Side-chain replacements in a minibinder against a Variovorax MaoC family dehydratase

The target was a MaoC family dehydratase from Variovorax sp. MHTC-1.

Target sequence: MHLVNMKMTPTDLKSFPSIYQAQAFDDFKVGHVIRHGCGRTVTEADTVLYCTLLHQAPIYTNRQLAAHHGYSALPLHPYLLFSIAFGLTVADLSERGGAFLGVDRLSFERDAYPGVTMRVISTVLSARKSKSDERYGVVCWQTRATNEHGDPLLTFERVNKIPTRAHLESMAA

Starting minibinder: RRRISIRMIPTKDNVYKIRARERRDDGDGSSESEVDVYIPADKEPNDYTFLFALLVPVILLERLTS

Here is the predicted structure of the unmutated complex.
Amino acid sequence: MHLVNMKMTPTDLKSFPSIYQAQAFDDFKVGHVIRHGCGRTVTEADTVLYCTLLHQAPIYTNRQLAAHHGYSALPLHPYLLFSIAFGLTVADLSERGGAFLGVDRLSFERDAYPGVTMRVISTVLSARKSKSDERYGVVCWQTRATNEHGDPLLTFERVNKIPTRAHLESMAA
Amino acid sequence: RRRISIRMIPTKDNVYKIRARERRDDGDGSSESEVDVYIPADKEPNDYTFLFALLVPVILLERLTS
């Protein structure tokens, strides 16, 4: 018995049926749910750095002031949480192409504190071929971020132009 | 309840407008705040352009609504 050594050429890579399947416009169907990895634990260091760089309100960097305003600890900045949630979606939704068009209905549902583990899912709300460029479709997803217990932290809708499978395949050639 | 939208709007060659809006619903009805920030971009903005550029419009919008 000898070990099989599989050598792959560039042509063999083009025959892999799943290489562009999750990211082509044609693959996004209304109602499809995508779970974005294992999630991410958000730390005090994350929010202090974010708020230091942006010179944000002192409740994010001064525990006494946060306590005075009724917070049990330094709260995590909502836009830090949004940035993390958005970033967790990129590899599954849009990393391989297409313009980012916007975010709608961003809503912050719950204050969060250091140590929270954020879990993120997206659901396809609509998918329509672009009228101006048939190489792309326009996809809208709803994204929901929760803590480790499933409590909602934030929700938003996001829209990108996504290349069709035909266009992705033409670029790989 | 706060509802926020952020749109990337082409304006002219190599310039995009980032428009951030916040709508608040209260007892007197709804109110809306809006901030526009212009950025240079050689190509249609992608997710990474948005994540990097997010810092400015959200700071400005927060100042308008705080």

All structures and binding effects here are computed predictions that would still need testing in the lab.

Next to the starting design, which served as the first template, the R7V/F50Y variant was predicted to bind worse. Binder Arg7, on the first strand, had formed a salt bridge with target Asp104, and binder Phe50, on the helix, had rested against target Phe82, Phe86, Phe100 and Val103. The variant could not be placed reliably, so the lost charge and the new hydroxyl in a greasy patch were only suspects.

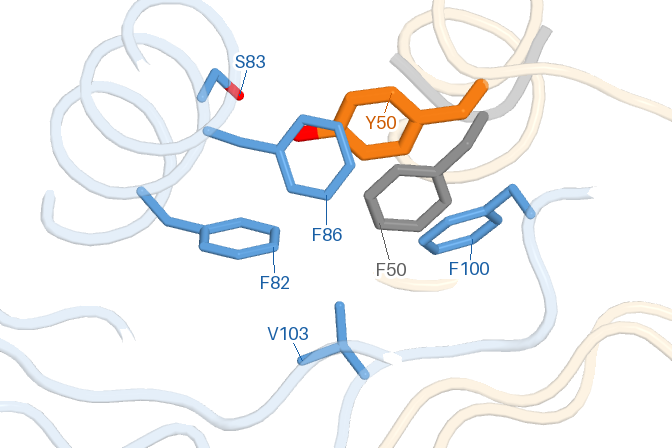
F50Y beside target Phe82, Phe86, Phe100 and Val103, with the old side chain gray, the new one orange and target residues blue. Dashes in these pictures mark polar contacts in a single prediction; only those that persist from model to model count as bonds in the text.

With P45F/F50K/E62L in place, predicted binding was far weaker than for the template, and no dependable pose emerged. Binder Pro45, in a loop, had made a backbone hydrogen bond with target Phe100, while binder Glu62 had only grazed target Gln56, His77 and Tyr79. Burying lysine among the aromatic rings around position 50 would be costly, though losing the proline could also have loosened the loop.

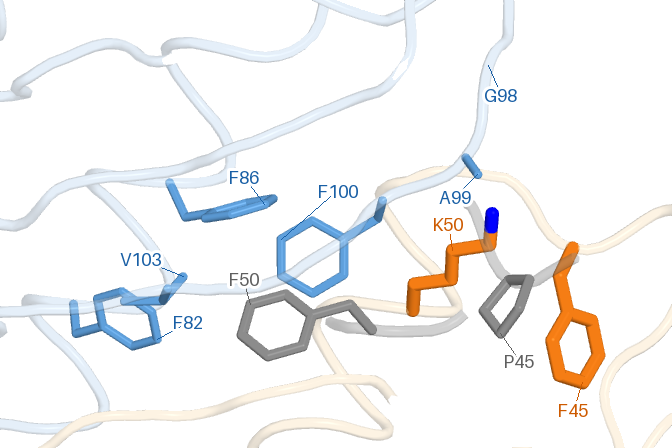
F50K and P45F with target Phe82, Phe86, Ala99 and Phe100.

What M8E/L51I/I59R did, basically, was cut predicted binding sharply. Binder Met8, Leu51 and Ile59 had leaned on target Phe100, Phe86 and Leu54, respectively. The new pose was uncertain, but putting charges at two of these hydrophobic contacts was a plausible cause.

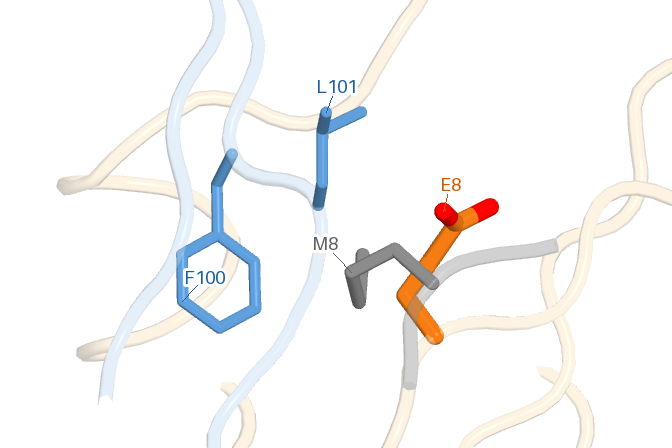
M8E with target Phe100 and Leu101.

The modelled interface for F50Y/L55K came out far worse than the template's, with no trustworthy pose. Binder Leu55 had lain against the target's Tyr50 and Leu54. The drop exceeded that of R7V/F50Y, which suggested that lysine suited this nonpolar stretch of the helix poorly.

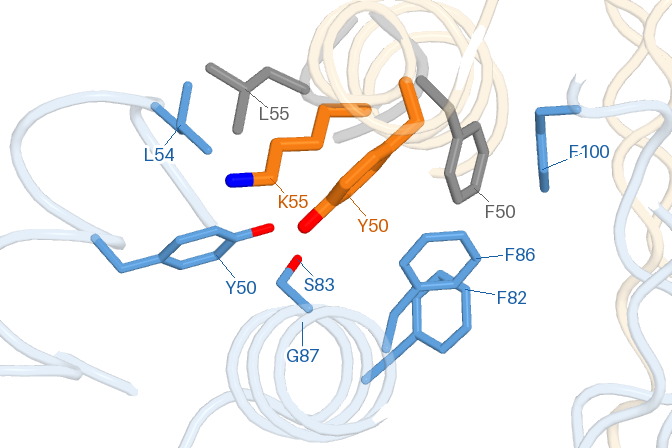
F50Y and L55K with target Tyr50, Leu54, Phe82 and Phe86.

R7T/D47E/F50R was predicted to strongly disfavor complex formation. Binder Asp47 had sat against target Phe86 and Val90, hydrogen bonded to Ser94 and Asn160, and paired with Arg158. A longer glutamate might have overshot that network. However, the variant also removed the charge at binder position 7 and added one at 50, and without a reliable structure the blame could not be divided.

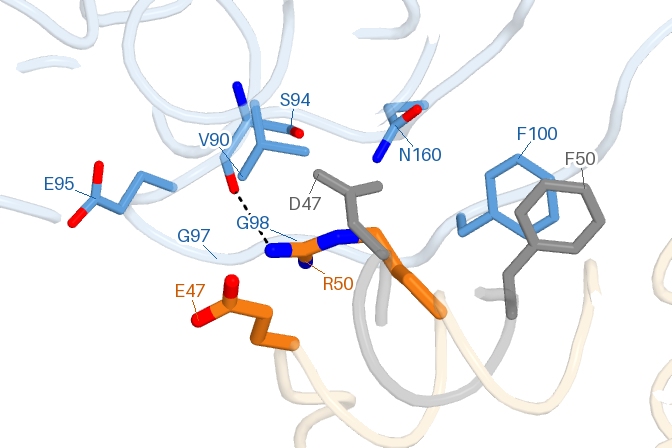
F50R and D47E with target Val90, Ser94, Phe100 and Asn160.

Compared with the template, R7M/F50Y was expected to bind worse. Binder Met7 lost the salt bridge to target Asp104 and merely brushed Leu101 and Gly102. The binder's new Tyr50 kept the same neighbors as phenylalanine, while its Ile4 traded target Phe108 for Tyr79. Tyrosine evidently fit, so the cost may have come from burying its hydroxyl, losing the bridge, or both.

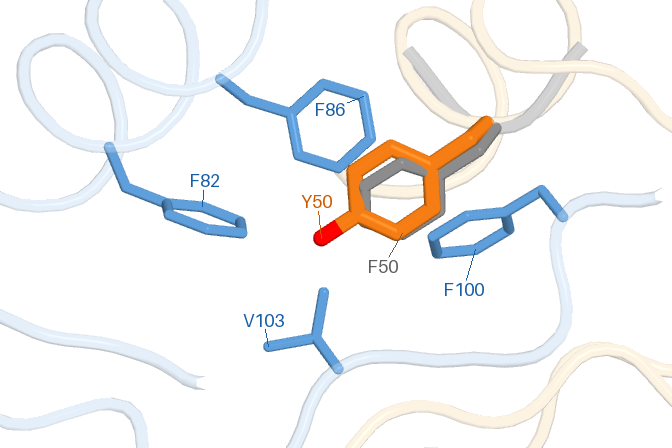
F50Y with target Phe82, Phe86, Phe100 and Val103.

With I4M/D47E/L54V, computed binding was much weaker, and the pose was unresolved. Binder Ile4 had made backbone hydrogen bonds with target Arg105 and Leu106 and touched Leu106 and Phe108, while the binder's Leu54 had met target Phe82. D47E again accompanied a large loss, but a longer side chain on the strand or a shorter one on the helix could have contributed.

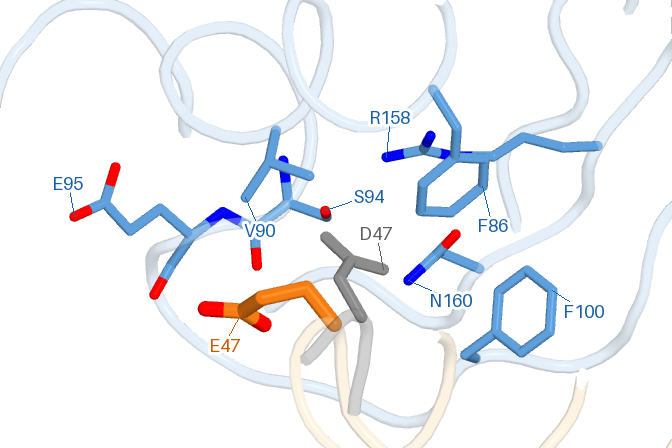
D47E with target Phe86, Val90, Ser94, Arg158 and Asn160.

The net effect of E44K/L51F/L54V was to reduce predicted binding. Binder Glu44 had touched target Ala99 and formed a salt bridge with Lys161, whereas lysine, carrying the same charge as that partner, found no lasting contact. Binder Phe51 only skimmed target Ser83 and Gly87 instead of resting on Phe86, and binder Val54 no longer reached target Phe82. Small contact gains along the strand apparently did not compensate.

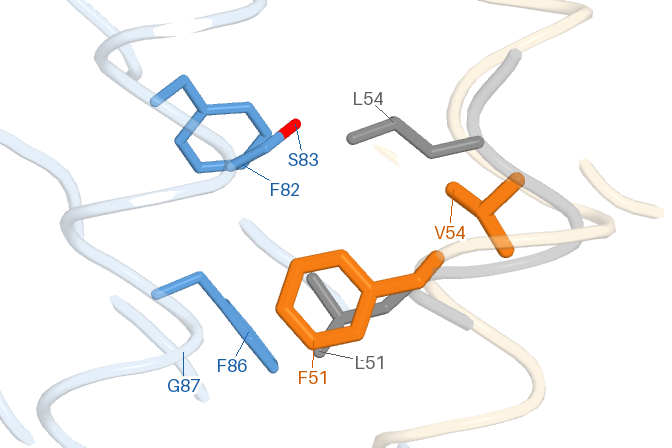
L51F and L54V with target Phe82, Ser83, Phe86 and Gly87.

I4R/S5L/L51V heavily disfavored complex formation in the prediction, leaving no credible pose. Binder Ser5 had lain against target Asp104, an unpromising neighbor for leucine. Arginine at binder position 4 would have brought charge toward target Leu106 and Phe108, and valine at 51 may have fallen short of target Phe86.

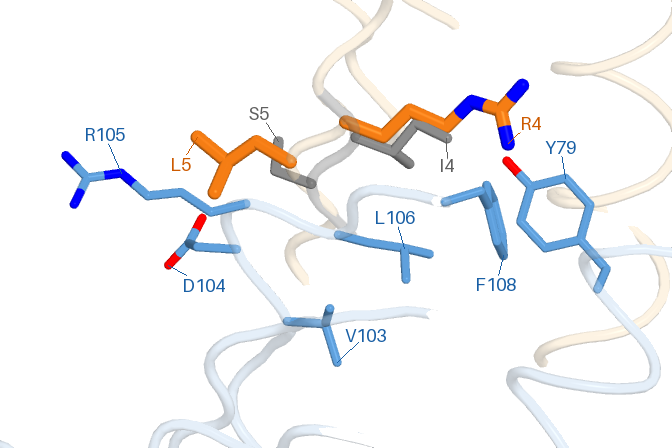
I4R and S5L, laid onto the earlier design's pose, with target Asp104, Leu106 and Phe108.

For E44D/F50M/L51F, the computed interface was worse than the template's, and the binder shifted. Its Met50 retained only target Phe86, its Asp44 and Phe51 held no steady contacts, and its Pro45 lost the backbone bond to target Phe100. A flexible methionine seemed a poor substitute for the ring, although its effect was not isolated.

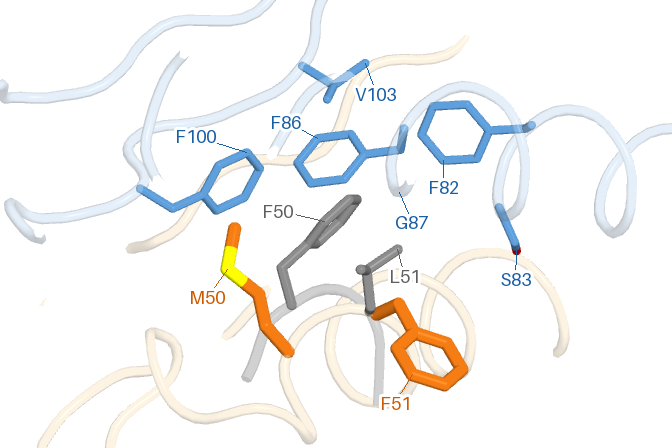
F50M and L51F with target Phe82, Phe86, Phe100 and Val103.

Next to the template, E22Q/G29R was predicted to bind better, and it became the new template. Binder Glu22, on the second strand, had made no lasting contact, whereas glutamine lightly touched target Tyr79. Binder loop position 29 had no steady partner either way, and binder Leu51 gained target Ser83. These modest changes did not fully explain the gain.

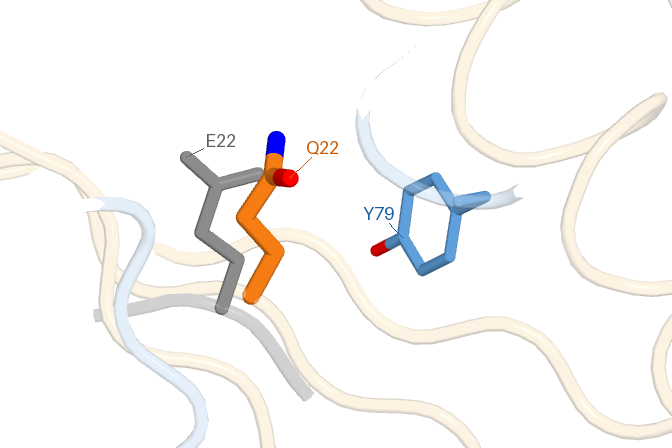
E22Q with target Tyr79.

With I4A/S5R/L55V in place, modelled binding was stronger, and all three replacements were carried forward. Binder Ala4 kept the packing and backbone bond with target Leu106, though not the contacts with Arg105 and Phe108. Binder Arg5 lay against target Asp104, a suitable charge match, and binder Val55 still met target Leu54. Meanwhile, binder Arg2 gained a backbone hydrogen bond with target Phe108, and binder Arg3 reached target Ser107. Perhaps the small alanine let the end of the strand settle closer.

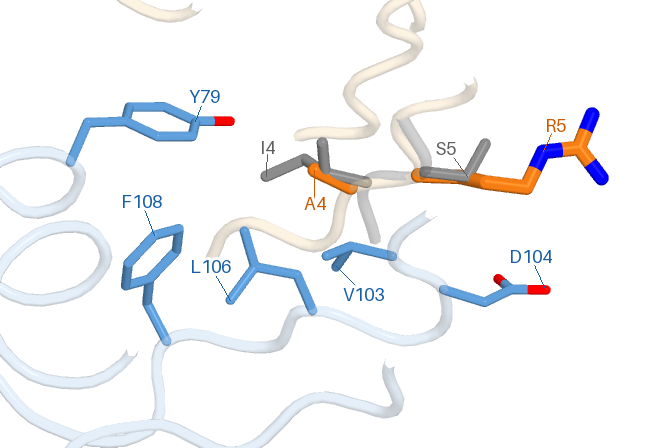
I4A and S5R with target Asp104, Leu106 and Phe108.

What R1H/M8A/S33L did was greatly reduce expected binding. Binder His1 gave up arginine's salt bridge with target Glu109 and only grazed Phe108. Binder Ala8 still touched target Phe100 and made a backbone bond with Leu101, while binder position 33, on the third strand, remained without a steady contact. The missing bridge and the smaller hydrophobic surface at position 8 were both reasonable explanations.

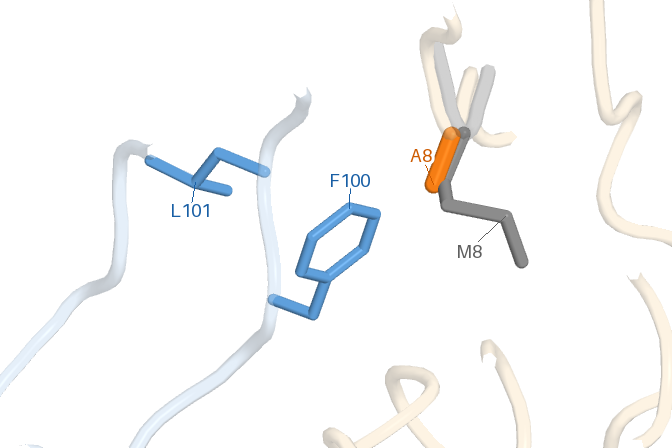
M8A with target Phe100 and Leu101.

The predicted interface for A4L/V58P was far worse than the template's, and the binder could not be confidently positioned. Its Val58 had rested on target Tyr79. Proline lacks the backbone hydrogen a helix needs and may have distorted this one, while leucine may have crowded the strand against target Leu106.

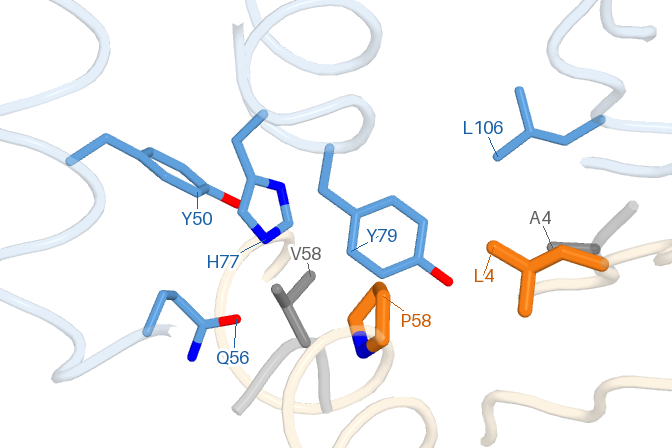
A4L and V58P with target Tyr50, Gln56, Tyr79 and Leu106.

A4M/I59V was computed to disfavor complex formation by a wide margin. Binder Met4 kept the contacts with target Leu106 and added Tyr79, and binder Val59 still met target Leu54, but binder Arg3 lost target Ser107. That fit the idea that bulk at position 4 lifts the strand, although the contacts hardly accounted for so large a drop.

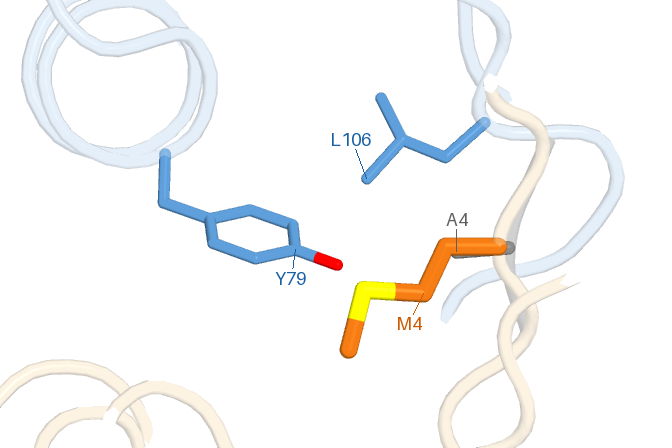
A4M with target Tyr79 and Leu106.

Against the template, R7Y/L51Y was predicted to bind far worse, with no reliable pose. It removed the arginine that paired with target Asp104 and put a large ring where binder Leu51 had fitted against target Ser83 and Phe86. Lost charge pairing and crowding could both have mattered.

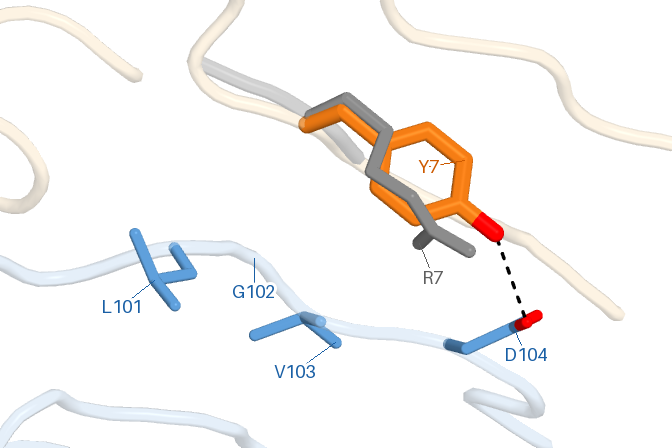
R7Y with target Leu101, Gly102, Val103 and Asp104.

With R2L/R3T/E32D in place, predicted binding was stronger than for the template, and the replacements were kept. Binder Leu2 preserved the backbone bond and packing with target Phe108 and added Pro78, a good nonpolar match. Binder Thr3, a residue well suited to strands, stayed against target Ser107, while binder position 32 still had no steady contact. On the helix, binder Glu62 gained packing and a hydrogen bond to the backbone of target Ala57. No single replacement could be credited.

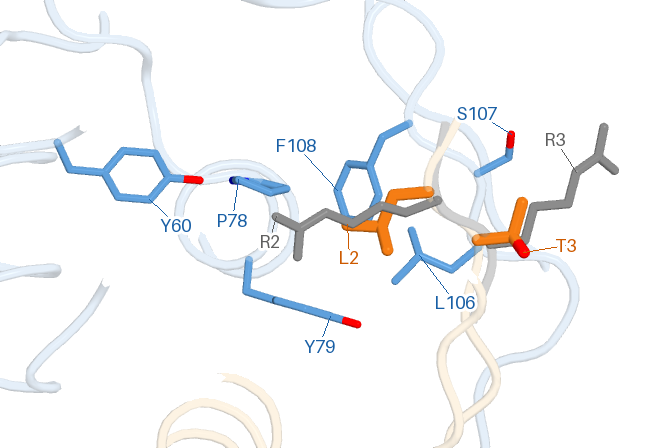
R2L and R3T with target Pro78, Ser107 and Phe108.

That last variant was the best overall and was predicted to bind far better than the start. It combined R2L/R3T/I4A/S5R/E22Q/G29R/E32D/L55V.

Final sequence: RLTARIRMIPTKDNVYKIRARQRRDDGDRSSDSEVDVYIPADKEPNDYTFLFALVVPVILLERLTS

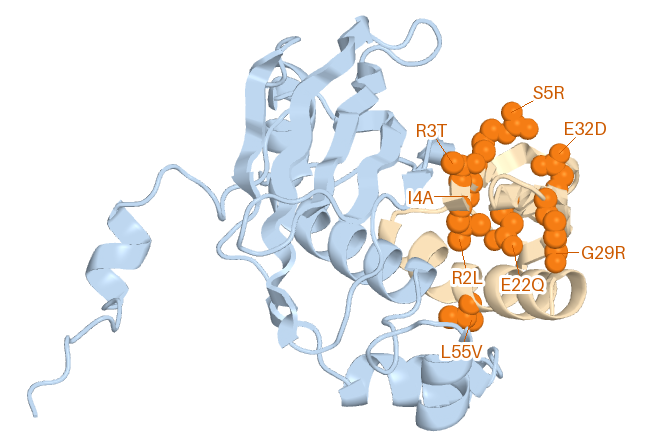
The final complex, with the target pale blue, the binder pale orange and side chains that differ from the start as orange spheres.

The predictions favored a binder whose first strand paired backbone to backbone with target Leu101, Val103, Leu106 and Phe108. On that strand, the best design had leucine at 2, a small alanine at 4 and methionine at 8, with Arg1 and Arg7 bridging to target Glu109 and Asp104. Its helix offered Phe50, Leu51 and Leu54 to the aromatic patch of target Phe82, Phe86 and Phe100, and its aliphatic Val55, Val58 and Ile59 covered target Leu54.

Around that core, the predictions favored polar partners: binder Asp47 for target Ser94, Arg158 and Asn160, and binder Glu44, Tyr48, Gln22 and Glu62 for target Lys161, Glu95, Tyr79 and Ala57, respectively. They disfavored variants with charges at the core hydrophobic positions, bulk at binder position 4, rings at 51, proline within the helix or broken salt bridges. Because the replacements always came in groups, each of these preferences remained an inference.